# A nanobody against the RelE toxin of Cohnella

The starting design was a 116-residue nanobody (VHH) that lay across a largely helical face of RelE, the mRNA-degrading endonuclease of the Cohnella RelBE toxin-antitoxin system. All structures and effects on binding came from computer prediction, and nothing was measured. Numbering is sequential along each chain rather than by an antibody scheme.

Target sequence: MYSVRFSSKRVEKEVKCLEKKDRVIAEAVFEELMKEPRPAKYQYEQLLCNSVVKKLKAGRVRIFYMINENLKEIVVGRVCYRTSNTYQCEPSSWFRGVVA

Starting nanobody: QVQLQESGGGLVQAGGSLRLSCVASGRPLSLFANVWFRQAPGKERKFVAAIENRDLKYAESVKGRFTISRDNAKNTVHLQMNSLKPEDTAVYYCHSEGIFTGVEYWGKGTQVTVSS

Predicted starting complex, target first:
């Protein structure tokens, strides 16, 4: 079973800023990722600019995360509502301070 | 549905140590703020220590003596209590609050008695 952590307090605030129904959805996604880091239940894709960052779609919620296979750890770097793809190519800032 | 179960309480002489454990079933404690409270007879329930993500907090009366930790693999929160004093005598409660949803769960409590 994988652990889930957040790359910074910013990510926790991003989840808390969702509407209540969407916070419940995000929590369910985090629990699923602990069981299966590449879940079939959700649509996900690789970012064009960063092959290690996964984008997961759950309704209107988007969750960006990395998988550390050695530590069996999921690091969540961004949570937001659906946005344009043009602003998704700064994953280094989302995961600043994360040990590779 | 989460069930919290405390263990590790008992009778100990002043200056001694105890390690409390709170095992959770149903949901991972890493998504919760995990808190120990205590309640002495006839007194209000008081905060002891908390762990949320990687942030730790302690009541002033227990700083340097108590250590809270979490074992995510065992879904367990611990409270290591050292240098125990008679005023630490209380029922200790495990409490978990969803970081994002605010859903709360309480354990049934475990008695700690420190004799002089």
């Amino acid at each position: 079973m994988y652990s889930v952590r957040f790359s910074s307090k910013r990510v926790e605030k991003e989840v808390k800023c969702l509407e209540k129904k969407d916070r419940v959805i995000a929590e369910a996604v985090f629990e699923e990722l602990m069981k299966e880091p590449r879940p079939a239940k959700y649509q996900y894709e690789q970012l064009l600019c960063n092959s290690v960052v996964k984008k997961l779609k759950a309704g209107r919620v988007r969750i960006f995360y990395m998988i550390n296979e050695n530590l069996k750890e999921i690091v969540v770097g961004r949570v937001c509502y659906r946005t344009s793809n043009t602003y998704q190519c700064e994953p280094s800032s989302w995961f600043r301070g994360v040990v590779a | 549905q989460v069930q919290l179960q405390e263990s590790g309480g008992g009778l100990v002489q002043a200056g001694g140590s105890l390690r409390l454990s709170c095992v959770a079933s149903g949901r991972p404690l890493s998504l919760f703020a995990n808190v120990w409270f205590r309640q002495a007879p006839g007194k209000e329930r008081k905060f002891v220590a908390a762990i949320e993500n990687r942030d730790l907090k302690y009541a002033e009366s227990v700083k340097g003596r108590f250590t809270i930790s979490r074992d995510n693999a065992k879904n367990t929160v611990h409270l290591q209590m050292n240098s125990l004093k008679p005023e630490d005598t209380a029922v200790y409660y495990c409490h978990s609050e969803g970081i994002f949803t605010g859903v709360e769960y309480w354990g049934k409590g475990t008695q700690v008695t420190v004799s002089s």

In CDR1, Arg27 formed salt bridges with target Glu27 and Glu31, while Pro28 and Leu31 rested around target Met34. In CDR2, Asn53 hydrogen-bonded to target Glu12, and Arg54 and Asp55 paired with target Glu73 and Lys9, respectively. Binder Glu52 lay near target Glu12. CDR3 placed Phe100 among target Phe6, Val15 and Phe30, with Thr101 against target Val24 and Glu27.

Each candidate was made from, and compared with, the best design so far, called the incumbent.

## The CDR3 tip and the CDR2 edge

Our calculations indicated that F100N, in CDR3, disfavored complex formation. The binder's ring had packed against target Phe6, Glu12, Val15, Lys16 and Phe30, and its backbone had hydrogen-bonded to target Arg23. The candidate could not be placed reliably, but a small amide was probably a poor substitute for the ring's broad surface.

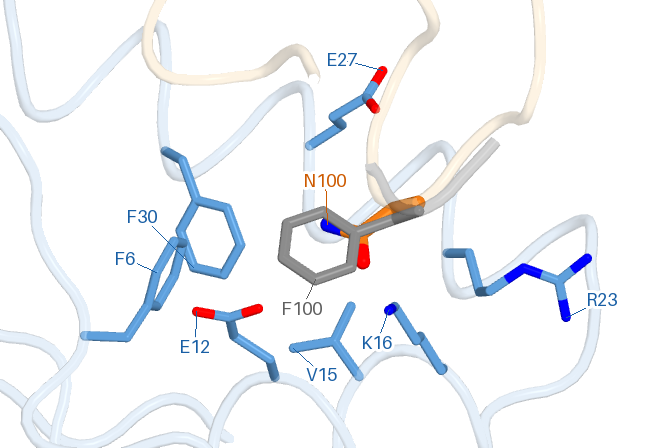
F100N laid onto the earlier pose near target Phe6, Val15 and Phe30, with the old side chain gray, the new one orange and target residues blue. Only one of the repeated predictions is pictured each time, with dashes for its possible hydrogen bonds; the text counts only contacts that most of the models share.

With R54E in CDR2, the binder was predicted to hold more tightly, and this candidate became the incumbent. Arg54 had paired with target Glu73 but also sat near the positive charge of target Arg5. Glu54 made no lasting contact, while binder Arg27 gained packing against target Glu31. Relieving the repulsion may have been worth more than the lost salt bridge.

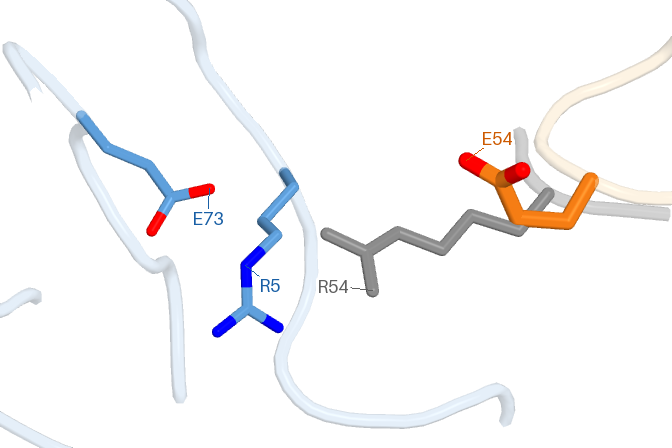
R54E with target Arg5 and Glu73.

## CDR1 and its partner loops

Predicted affinity after S30I, in CDR1, was reduced. Ser30 had only grazed target Val4 and Met34, and the candidate had no dependable pose. Such light contacts do not explain the loss, although a bulkier, branched side chain may have crowded the loop.

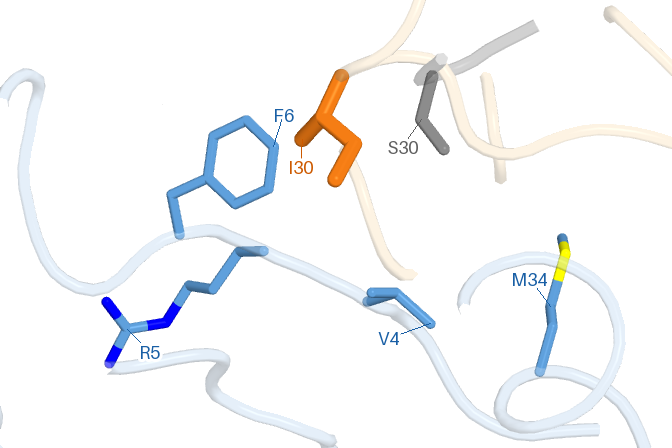
S30I with target Val4, Arg5, Phe6 and Met34.

In this binder, F100M sharply reduced computed binding. The CDR3 ring's packing around target Phe6, Val15 and Phe30 gave way to an uncertain pose. Methionine is hydrophobic but flexible, which suggested that the site needed shape as well as nonpolar character. The contacts do not say why it fared worse than asparagine had.

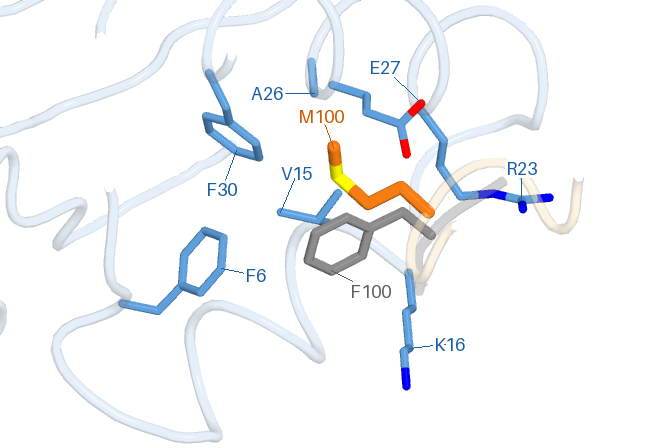
F100M laid onto the earlier pose near target Phe6, Val15 and Phe30.

The sequence containing R27S was predicted to bind much more loosely, and no convincing complex emerged. In CDR1, Arg27 had bridged target Glu27 and Glu31 and packed against the latter. Serine has neither the charge nor the reach to serve those helical glutamates, which probably accounted for the loss.

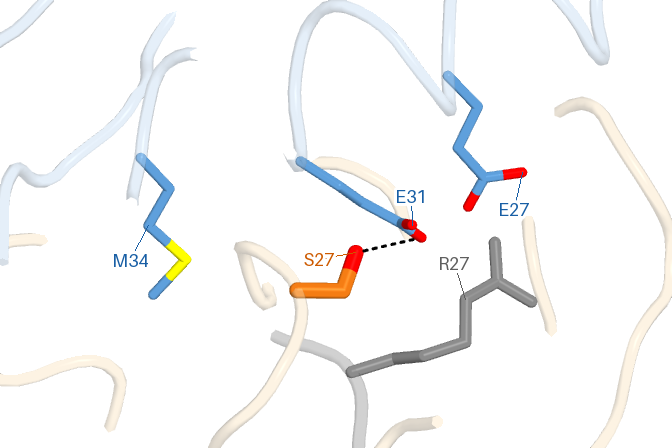
R27S with target Glu27, Glu31 and Met34.

Computationally, the binder carrying N53I, D55F and F100L compared very unfavorably with the incumbent. The CDR2 substitutions put hydrophobic groups where Asn53 had hydrogen-bonded to target Glu12 and Asp55 had paired with target Lys9, while CDR3 lost its ring. The pose was unresolved, and the blame could not be divided among the substitutions.

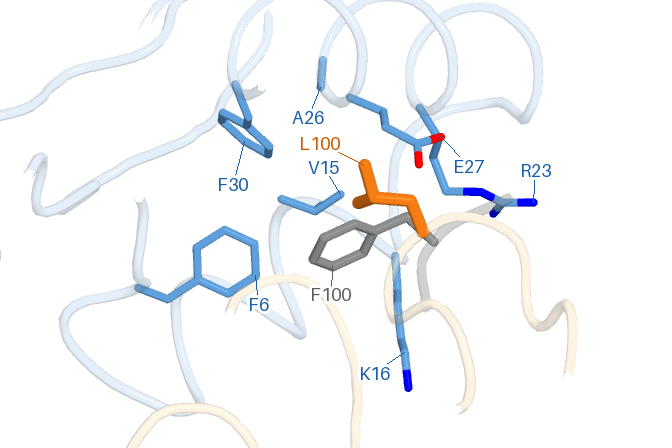
F100L, one substitution in this candidate, near target Phe6, Val15 and Phe30.

Our calculations indicated that P28W, N53V and F100L together strongly disfavored the complex. Tryptophan added bulk where CDR1's Pro28 had lain against target Glu31 and Met34, valine could not keep CDR2's hydrogen bond to target Glu12, and leucine replaced the CDR3 ring. Any of these might have contributed to the lack of a settled pose.

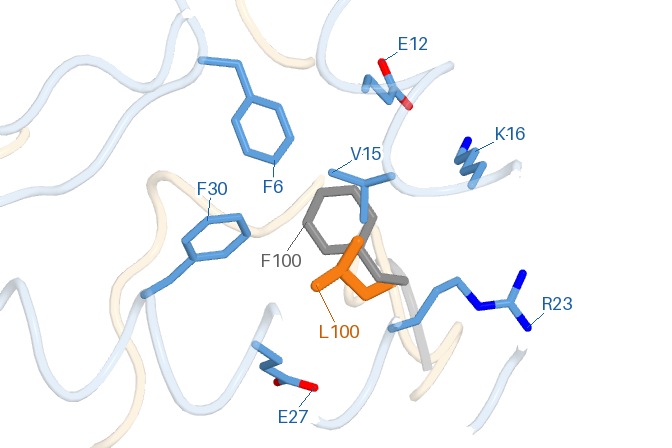
F100L from this candidate, near target Phe6, Glu12, Val15 and Phe30.

## The charged rim

With G26E, G98S and I99Q, the binder was predicted to hold far more tightly, and this candidate became the incumbent. In CDR1, Gly26 had made no stable contact, whereas Glu26 formed a salt bridge with target Lys35. In CDR3, Gly98 had only brushed target Glu27, and Ser98 hydrogen-bonded to it. Ile99 had skimmed target Lys16, while Gln99 packed against and hydrogen-bonded to both Lys16 and Glu12, its amide being able to donate and accept.

The pose also shifted. Binder Pro28 gained packing on target Val4 and Phe30, and Ser30 hydrogen-bonded to the backbone of target Val4. Binder Leu31 left target Glu31 and Met34, and Arg27 stopped packing on target Glu31. Giving charged target residues polar partners plausibly drove the gain, but no single substitution could be credited.

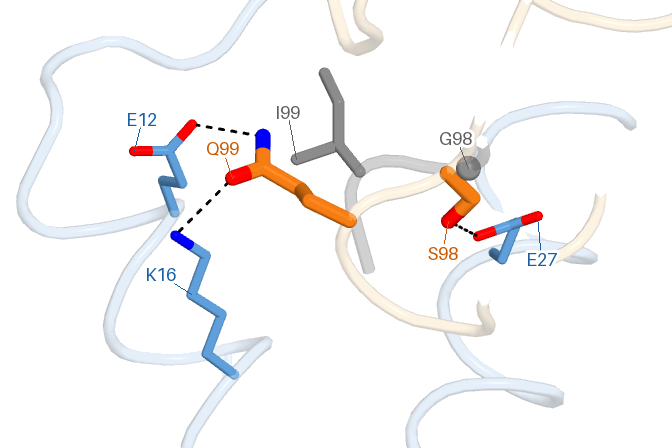
I99Q and G98S with target Glu12, Lys16 and Glu27.

## The strand and helices under CDR1 and CDR3

Predicted affinity after R27K, L31A and F100Y was greatly reduced, and the pose became unreliable. In CDR1, lysine kept the charge but not the guanidinium that had paired with target Glu27, and alanine shortened a leucine that now covered target Val4, Arg5, Phe6 and Phe30. Tyrosine added a hydroxyl to the closely packed CDR3 ring. Their separate effects remained unknown.

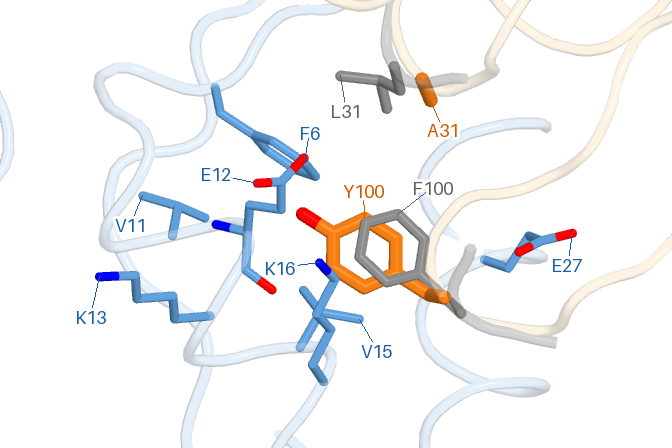
F100Y and L31A laid onto the earlier pose near target Phe6, Glu12, Val15 and Lys16.

In this binder, P28V cut computed binding severely. Pro28 had nestled against target Val4, Phe30, Glu31 and Met34, and the valine candidate found no clear placement. Since valine is similar in size and also nonpolar, proline's ring shape or its restraint of the CDR1 backbone was probably what mattered.

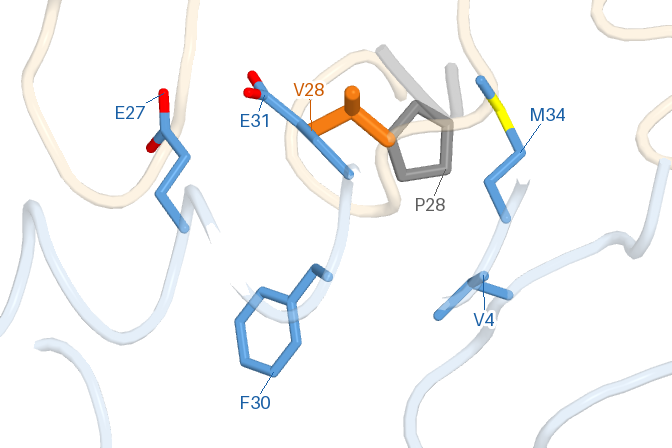
P28V laid onto the earlier pose near target Val4, Phe30, Glu31 and Met34.

The sequence containing T101P was expected to bind much more loosely. In CDR3, Thr101 had packed against target Arg23, Val24 and Glu27 and hydrogen-bonded to Glu27. Proline has neither a hydroxyl nor a backbone NH to donate, and it may also have bent the loop. No trustworthy pose was available to tell these explanations apart.

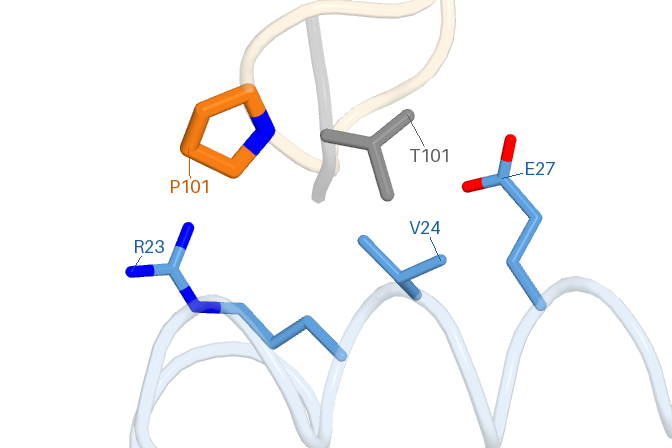
T101P laid onto the earlier pose near target Arg23, Val24 and Glu27.

Computationally, the binder carrying E26Y, P28W and V103N fell far short of the incumbent and lacked a well-defined pose. CDR1 lost the charge that paired with target Lys35 and the proline that fitted against target Phe30 and Met34. Val103 in CDR3 had made only glancing contact with target Glu27. The CDR1 substitutions looked the likelier causes, though this candidate could not establish that.

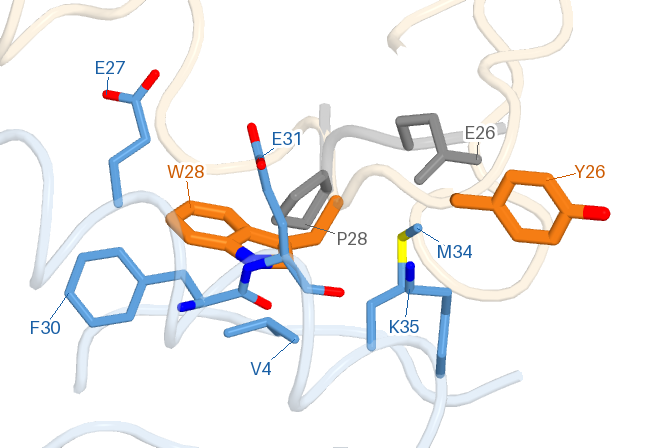
P28W and E26Y laid onto the earlier pose near target Phe30, Met34 and Lys35.

Our calculations indicated that T101G strongly disfavored complex formation, leaving the binder's placement in doubt. Glycine removed the CDR3 side chain that had lain against target Arg23, Val24 and Glu27. With both rigid proline and flexible glycine faring badly, the simplest reading was that the site needed threonine's combination of packing and hydrogen bonding.

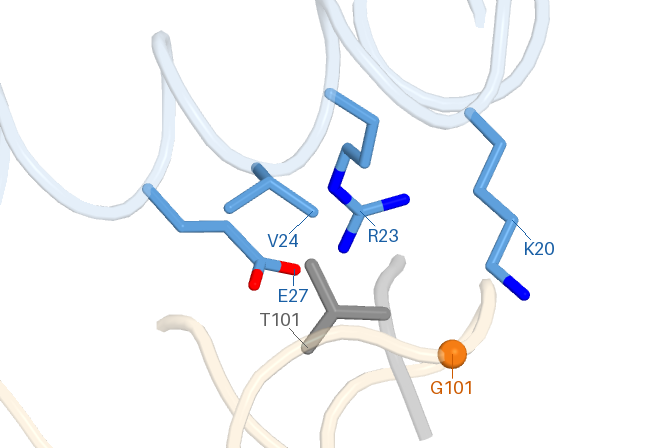
T101G with target Lys20, Arg23, Val24 and Glu27.

With E26Y alone, the binder was predicted to be far looser than the incumbent. Tyrosine could not maintain the CDR1 salt bridge to target Lys35, and no secure pose emerged. This suggested that the charge pair mattered in the shifted arrangement, although the ring's bulk could also have interfered.

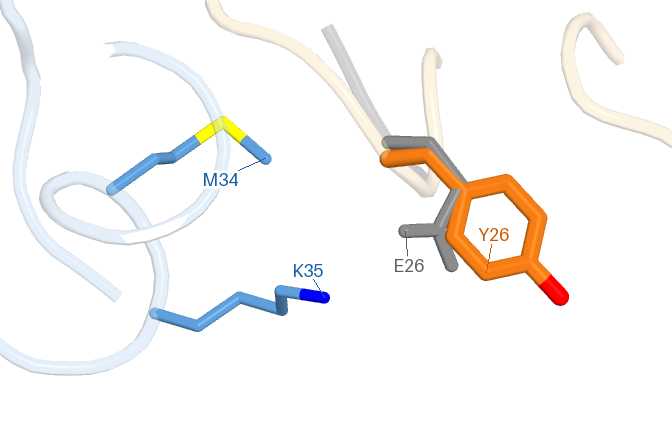
E26Y laid onto the earlier pose near target Met34 and Lys35.

Predicted affinity after P28Y dropped steeply. The compact CDR1 proline had fitted against target Val4, Phe30, Glu31 and Met34, whereas the tyrosine candidate could not be positioned with confidence. Taken with valine and the tryptophan-containing candidates, this pointed to a preference for proline's geometry that extra nonpolar surface could not replace.

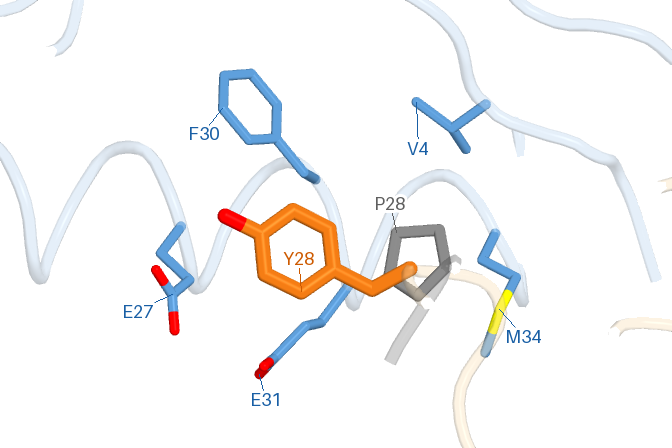
P28Y laid onto the earlier pose near target Val4, Phe30, Glu31 and Met34.

In this binder, F100L on its own greatly weakened computed binding. In the shifted pose, the CDR3 ring had packed against target Phe6, Glu12, Val15, Lys16 and Arg23, and leucine yielded no credible complex. As with asparagine and methionine, the flat aromatic surface was probably missed. This substitution may have sufficed to undermine the earlier combinations containing it.

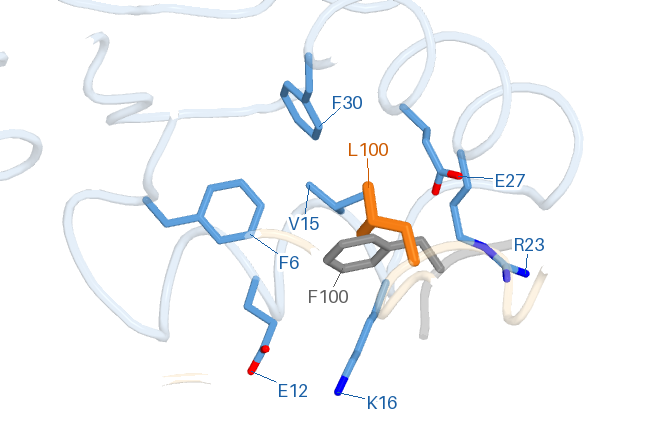
F100L laid onto the earlier pose near target Phe6, Val15, Lys16 and Arg23.

The sequence containing L31F, S98N and F100L was predicted to bind far more loosely, with an indeterminate pose. Phenylalanine enlarged the CDR1 residue lying on the target's Val4 to Phe6 strand, and asparagine lengthened the CDR3 residue that had hydrogen-bonded to target Glu27. Because F100L alone had produced a large predicted loss, little could be concluded about its companions.

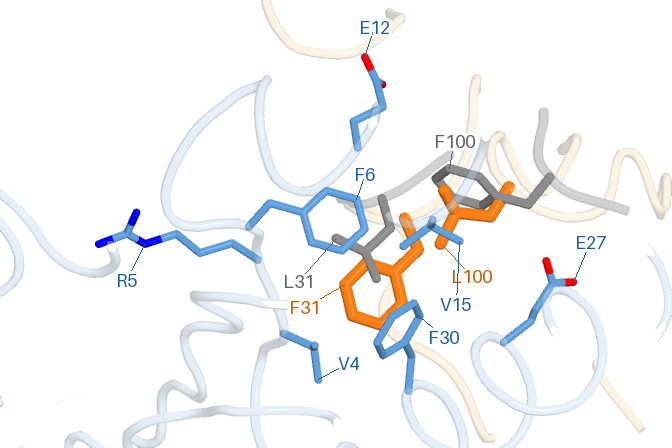
F100L and L31F laid onto the earlier pose near target Val4, Phe6, Val15 and Phe30.

## The CDR2 loop

Computationally, the binder carrying E52P compared favorably with the incumbent and replaced it. Neither Glu52 in the incumbent nor Pro52 kept a steady contact with the target. Nearby, however, binder Glu54 gained packing and a salt bridge with target Lys9. The effect appeared indirect, with proline perhaps shaping CDR2 so that its neighbor could reach the lysine.

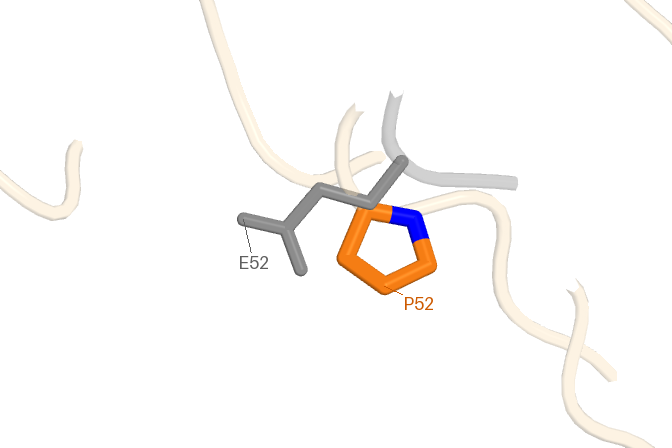
E52P, with no target residue close enough to be drawn.

## What this target wants

The best design overall carried G26E, E52P, R54E, G98S and I99Q. It had a confidently modelled interface and was predicted to bind far better than the starting nanobody.

Final nanobody: QVQLQESGGGLVQAGGSLRLSCVASERPLSLFANVWFRQAPGKERKFVAAIPNEDLKYAESVKGRFTISRDNAKNTVHLQMNSLKPEDTAVYYCHSESQFTGVEYWGKGTQVTVSS

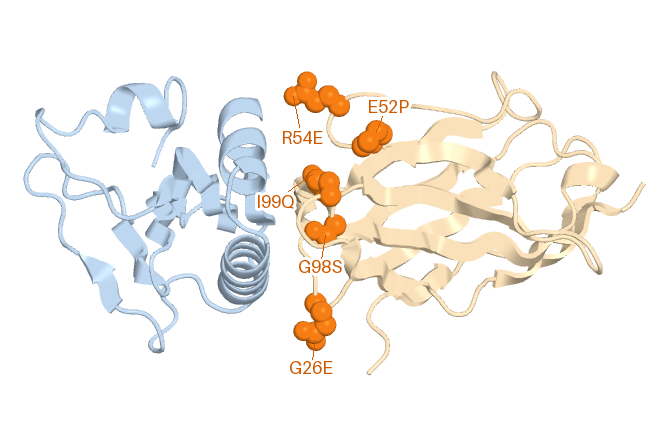
The whole final complex, with the target pale blue, the binder pale orange and the side chains that differ from the start as orange spheres.

The predictions favored a closely fitted core. On the binder, that meant phenylalanine at 100 against target Phe6 and Val15, proline at 28 against target Phe30 and Met34, and threonine at 101 to pack on target Val24 and hydrogen-bond to Glu27. Binder Leu31 covered the target strand, though it was never varied alone.

Around that core, the predictions favored complementary charges, with binder Glu26 for target Lys35, Arg27 for target Glu27 and Glu31, and Glu54 for target Lys9, apparently helped by binder Pro52. Neutral polar side chains supplied hydrogen bonds, from binder Ser30 to the target Val4 backbone, Ser98 to target Glu27, and Asn53 and Gln99 to target Glu12. The individual contributions of the last three were not isolated.

The predictions argued against replacing binder Phe100 or Pro28 even with other hydrophobic residues, removing the hydrogen-bond donor at 101, adding branched bulk at 30, neutralizing Glu26 or Arg27, or placing a positive charge near target Arg5. They favored keeping the existing packing and improving the polar and electrostatic match around it.